The starting design is a 64-residue minibinder that lays its first strand alongside a strand of the target, a META domain-containing protein from Rhodovastum atsumiense. All structures and outcomes described here are computed predictions, plausible but untested by experiment.

Target sequence: MGDKLSQDEFSLLRDGLENHRWLLVSYGGHPVLDGTRITAAFRDGRVSGTAGCNSYSASYERSARELDIGPAISTRIYCTGPEGVMTQERDYLGLLESAARYRVGGDRLTIADATGYSILEYRQSIDL

Starting binder sequence: QEKEVILVFFSKKKSKSEEEAKKIYEKELRRFVEENGYEVLSEPKPEYGKNYQAIFTTLVRRKQ

The binder's Ile6 and Val8 form backbone hydrogen bonds with target Arg76 and Ser74, respectively. Its Leu7, Phe9, Leu29 and Phe32 gather around target Ile73. On the binder's helix, Glu28 and Glu35 form salt bridges with target Arg46, while the loop at positions 11 to 13 reaches target Glu97. Each new design is compared with the baseline, the best design so far, and all substitutions are in the binder.

Once V5L, L7F and S11R are made, the binder is predicted to grip the target more loosely than the baseline does. Val5 and Leu7 ordinarily rest on target Thr75, and Ser11 hydrogen-bonds to target Glu97. All three replacements are larger and may crowd the interface, but the design has no reliable placement from which to judge.

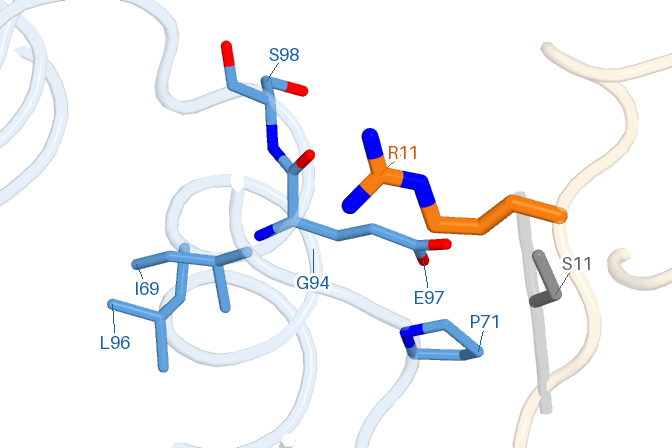
S11R near target Pro71 and Glu97, with the old side chain in gray, the new one in orange and target residues in blue. The close-ups each come from a single predicted structure, whose polar contacts are dashed; the text follows the consensus of the predictions, so the two can differ.

The thing to know about V5Y with V8E is that the pair leaves the modelled interaction about the same. Glu8 keeps the backbone bond to target Ser74 and adds a salt bridge to Arg76, while Tyr5 gives up the packing on Thr75. Gain and loss may cancel, and the baseline stands.

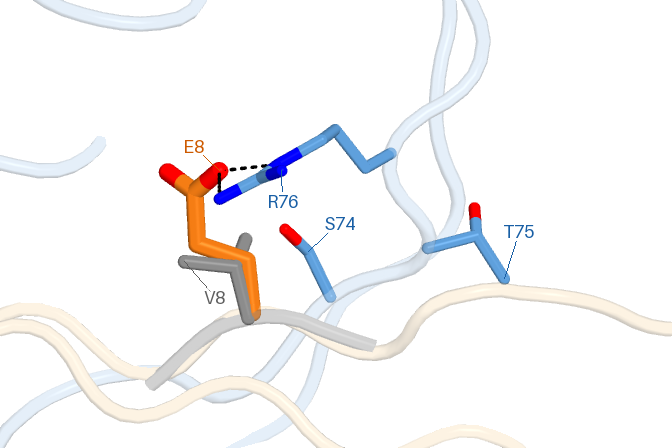
V8E beside target Ser74, Thr75 and Arg76.

As a variant of the baseline, the design with V8K, K12Y and F32I is a far weaker predicted binder. Its position on the target is uncertain. Lys8 could bring a positive charge against target Arg76, and Ile32 removes an aromatic ring from target Ile73, but neither effect can be separated from the change in the loop.

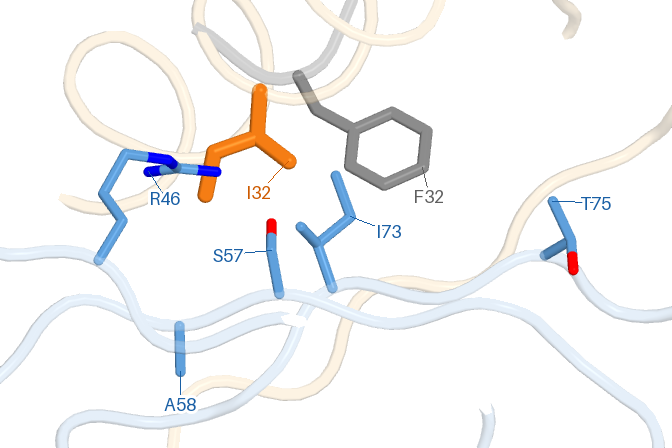
F32I with target Arg46, Ile73 and Thr75.

K12D and R31Y together leave the computed hold on the target tighter. Tyr31 packs on target Arg46 as Arg31 does, losing a hydrogen bond to Ser59 but also the repulsion between two positive charges. Asp12 trades contacts with target Gly94, Glu97 and Ser98 for packing on Pro71, and lies near the like-charged Glu97. Relief at Arg46 is a plausible source of the gain, although neither substitution is tested alone. This design becomes the baseline.

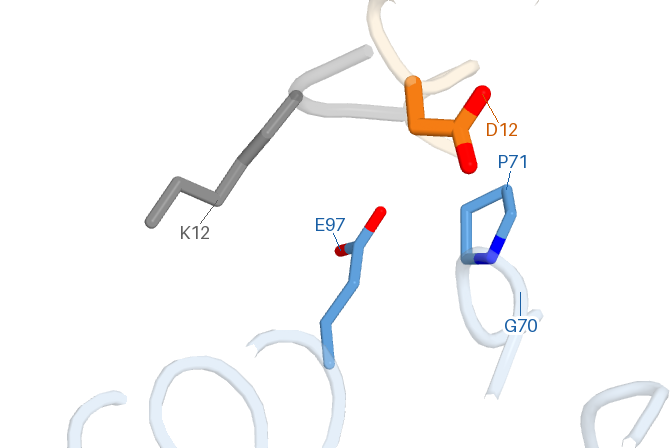
K12D near target Gly70, Pro71 and Glu97.

With F32I alone, predicted affinity is greatly diminished. In the baseline, Phe32 spreads across target Ser55, Tyr56, Ile73 and Thr75, bridging two strands; with isoleucine, no dependable binding position emerges. Both residues are hydrophobic, so the site probably needs the shape and reach of the phenyl ring.

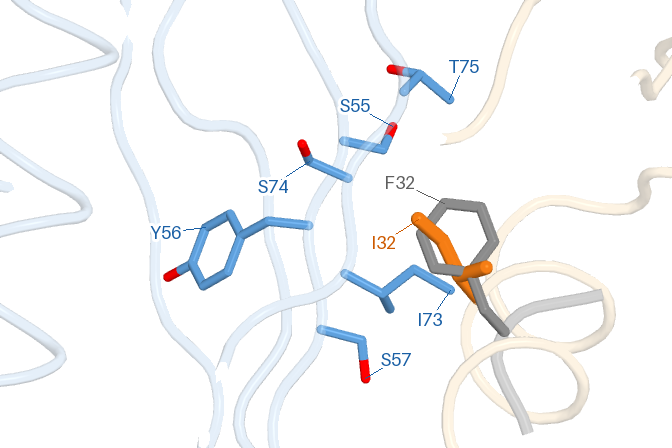
F32I facing target Ser55, Tyr56, Ile73 and Thr75.

Per the model, binding after L7V, K14D and F32W moves sharply downward, and the arrangement of the complex is unresolved. Valine shortens a side chain that touches target Ile73 and Thr75, while Lys14 has no lasting target contact to lose. Tryptophan may be too bulky for the space Phe32 fills, though its companions could share the blame.

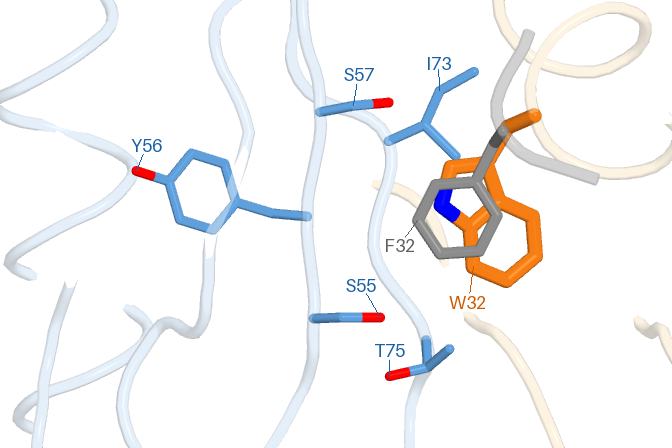
F32W among target Ser55, Tyr56 and Ile73.

Once I6M and V8L are made, the binder is expected to grip about as tightly as the baseline, which is retained. Both positions lose their backbone bonds to the target. Met6 instead packs on target Thr75 and Ile77, and Leu8 on Ile73 and Thr75, suggesting that the strand can sit in more than one way.

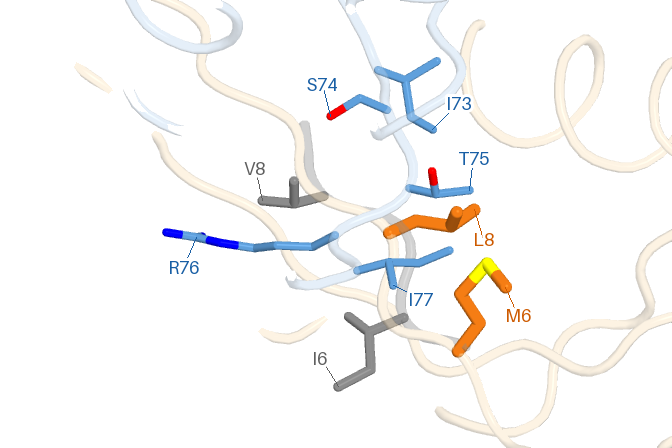
V8L and I6M along target residues Ile73 to Ile77.

The combination of D12Y, E28P and F32L greatly weakens the predicted interaction, leaving no trustworthy placement. Proline cannot reproduce the salt bridge from Glu28 to target Arg46 and tends to disrupt helices. Leu32 lacks the ring of phenylalanine, and Tyr12 adds bulk where Asp12 meets target Pro71. Any of these could contribute.

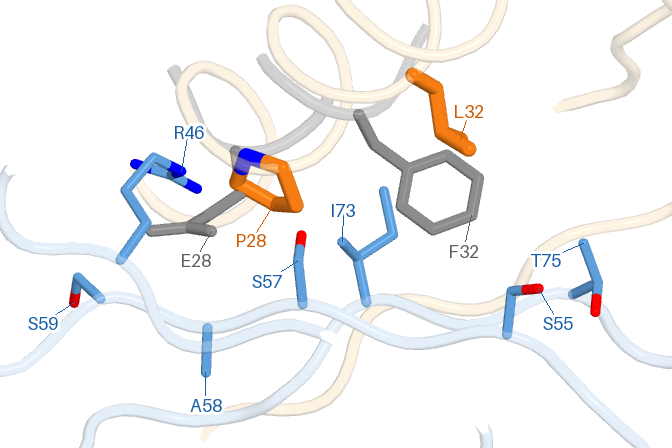
F32L and E28P opposite target Arg46, Ser55 and Ile73.

The Y38E design is a much weaker binder in the model, with no well-defined position on the target. Tyr38, on the binder's second strand, only grazes target Thr75, so lost contact hardly explains the size of the effect. The ring may support the binder's own fold, or a charge may be unwelcome there.

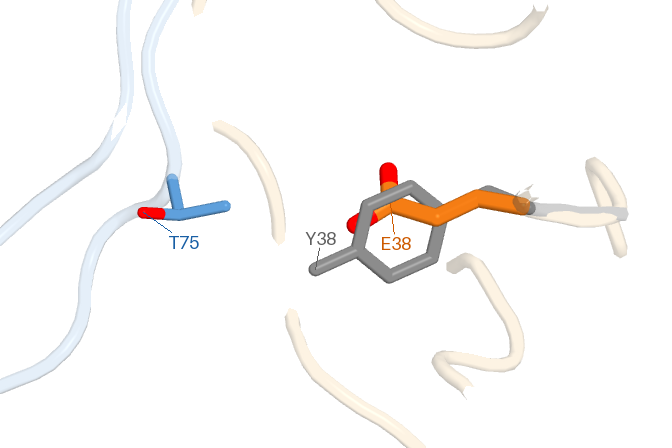
Y38E near target Thr75.

I6R, E28R and L29I leave the predicted hold far looser, and the binder's location is in doubt. Each arginine replaces a residue that engages a target arginine: Ile6 bonds to the backbone of Arg76, and Glu28 pairs with Arg46. Charge repulsion is a reasonable suspect, although Ile29 also reshapes a side chain that meets target Ile73.

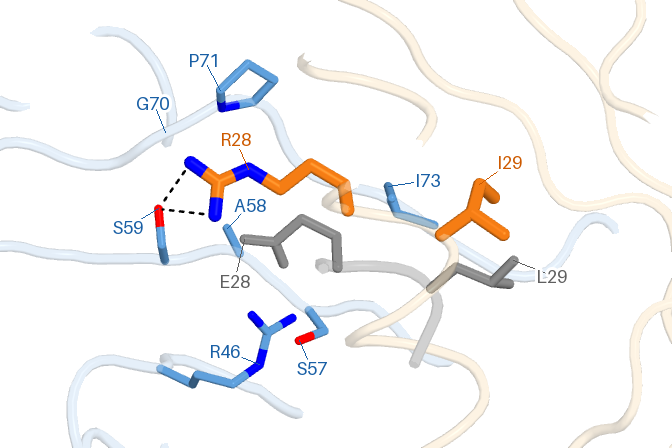
E28R and L29I facing target Arg46 and Ile73.

With I6V, computed affinity is essentially retained, and the baseline stays. Val6 makes the same backbone bond to target Arg76 as Ile6. Both side chains are beta-branched and suit a strand, and the extra carbon of isoleucine appears dispensable here.

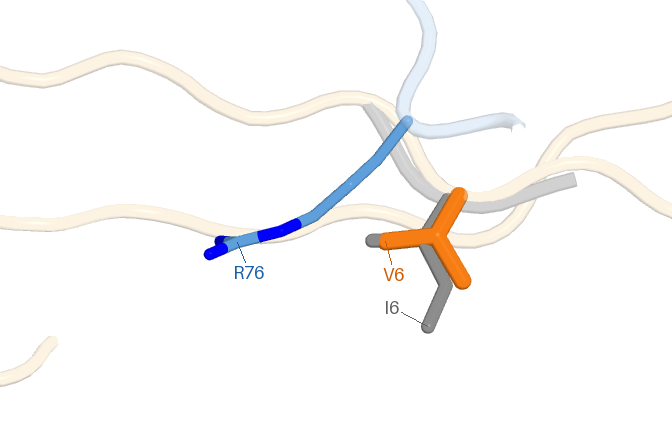
I6V beside target Arg76.

Modelled binding after L7M, F9R and F32V falls steeply, and the complex cannot be placed with confidence. All three original residues pack on target Ile73, with Phe9 also covering Pro71 and Ala72. Removing two rings and introducing a charge probably dismantles this hydrophobic cluster.

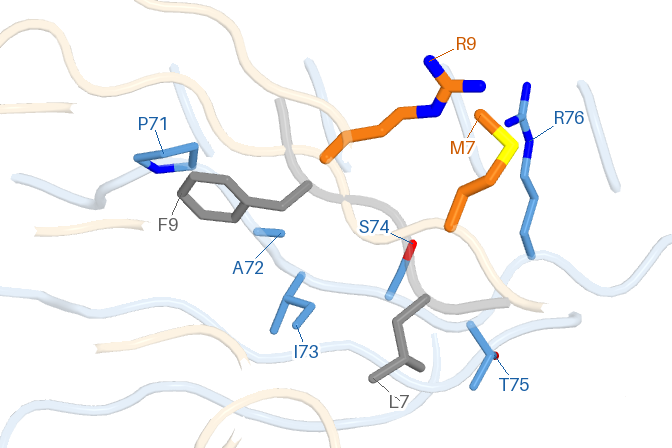
F9R and L7M along target residues Pro71 to Arg76.

Once K3I is made, the binder is predicted to grip more tightly. Neither lysine nor isoleucine touches the target consistently here, so the effect seems indirect. The strand pairing changes: Leu7 takes over from Ile6 in bonding to the backbone of target Arg76, and Ile6 packs on Thr75 and Ile77. Isoleucine's preference for strands may help, though the contacts do not establish a cause. K3I joins the baseline.

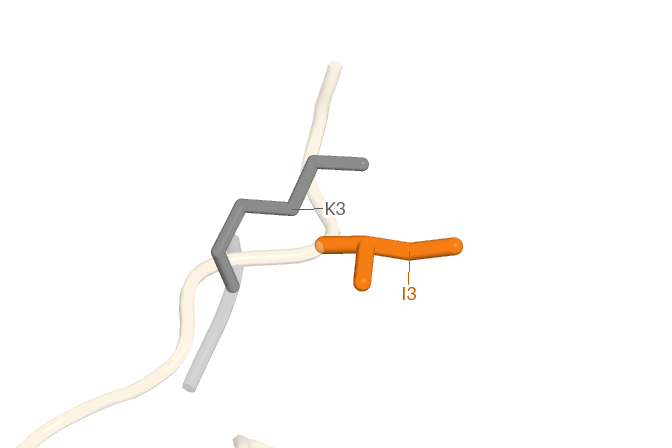
K3I, with no target residue close enough to draw.

Together, L7A, D12F and F32H severely weaken the computed interaction, and no clear binding position remains. Ala7 could in principle keep the backbone bond to target Arg76, but it is a poorer strand former, and Phe12 adds bulk near target Pro71. Histidine offers a smaller, more polar ring, which may fill the Phe32 site poorly.

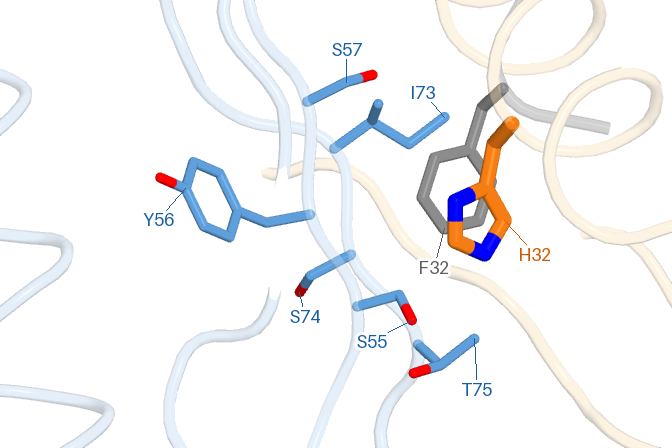
F32H opposite target Ser55, Tyr56 and Ile73.

Relative to the baseline, the design with L7F, Y31H and L41D is predicted to be a far weaker binder. The binder shifts: Phe7 packs on target Pro71, Glu4 takes over the backbone bond to Arg76, and Ile3 reaches Thr75. Ile6 and Val8 lose packing contacts. His31 still meets target Arg46, and position 41 remains without steady contact, so the contacts do not identify the cause.

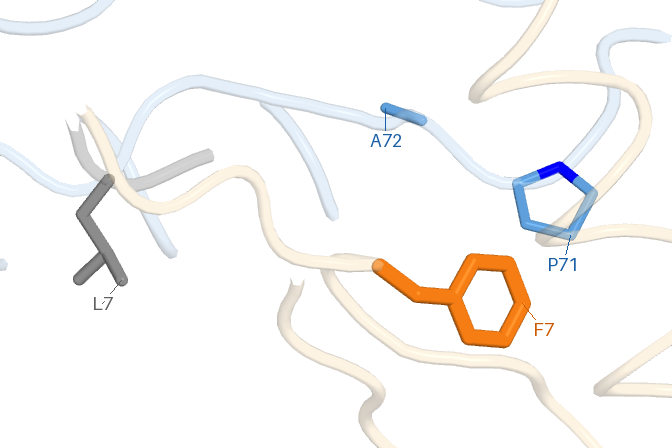
L7F near target Pro71 and Ala72.

I6V, F10K and A21L leave the modelled hold much tighter. The strand slides, so that Val6 bonds to the backbone of target Ser74 and packs on Arg76. Glu4 gains both a backbone bond and a salt bridge to target Arg76, and Ile3 meets Thr75. Lys10 leaves the site Phe10 occupies on target Pro71, Ala72 and Ile73 and only brushes Gly94 and Glu97. Leu21, like Ala21, makes no steady target contact.

I6V alone is neutral on an earlier baseline, so the gain may depend on its companions or on Ile3. The preceding design also pairs Glu4 with target Arg76, so that bond alone is evidently insufficient. All three substitutions enter the baseline.

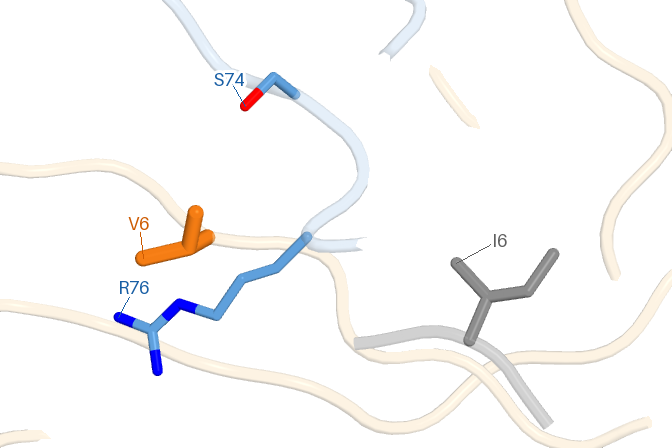
I6V with target Ser74 and Arg76.

With I3K, predicted affinity is greatly diminished. Ile3 now packs on target Thr75 and Ile77, whereas lysine makes no lasting contact. The strand slips back, with Val6 bonding to target Arg76 and Glu4 losing both its backbone bond and its salt bridge. Ile3 therefore appears to help fix the strand's alignment, and it is kept.

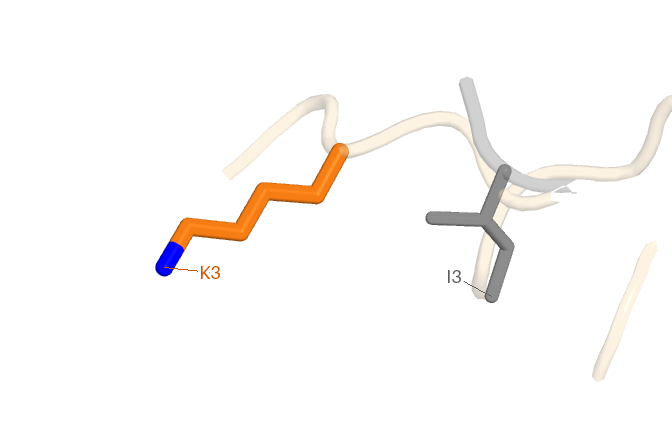
I3K, with no target residue within drawing range.

The best design overall carries K3I, I6V, F10K, K12D, A21L and R31Y. It is predicted to bind far better than the starting design, with a confidently modelled interface.

Final binder sequence: QEIEVVLVFKSDKKSKSEEELKKIYEKELRYFVEENGYEVLSEPKPEYGKNYQAIFTTLVRRKQ

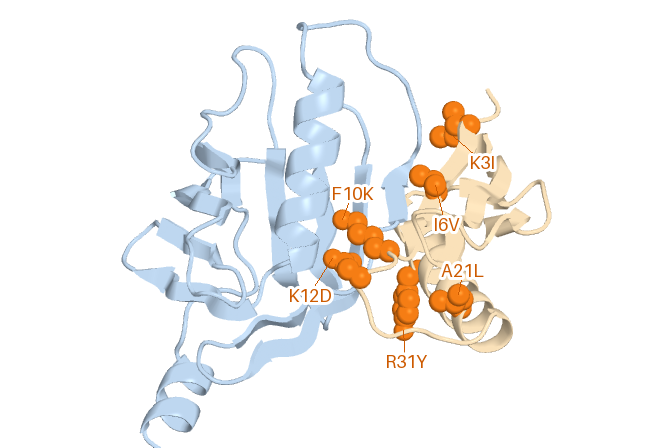
The final complex, with the target in pale blue, the binder in pale orange and the substituted side chains as orange spheres.

For this target, the predictions favor a binder strand paired with the backbone of target Ser74 and Arg76. A hydrophobic residue at binder position 3 covers target Thr75 and Ile77, an acidic residue at 4 engages Arg76, and valines at 5 and 6 pack along the pairing. The binder's Leu7, Phe9 and Leu29 cover the nonpolar stretch from target Pro71 to Ile73. Phenylalanine at 32 and tyrosine at 38 are worth preserving, since a single substitution at either brings a large predicted loss. Opposite target Arg46, the predictions favor an acid at 28 and a neutral ring such as tyrosine at 31. They argue against lysine at 3, glutamate at 38 and replacing the phenyl ring at 32, and, more tentatively, against positive charges facing target Arg46 or Arg76.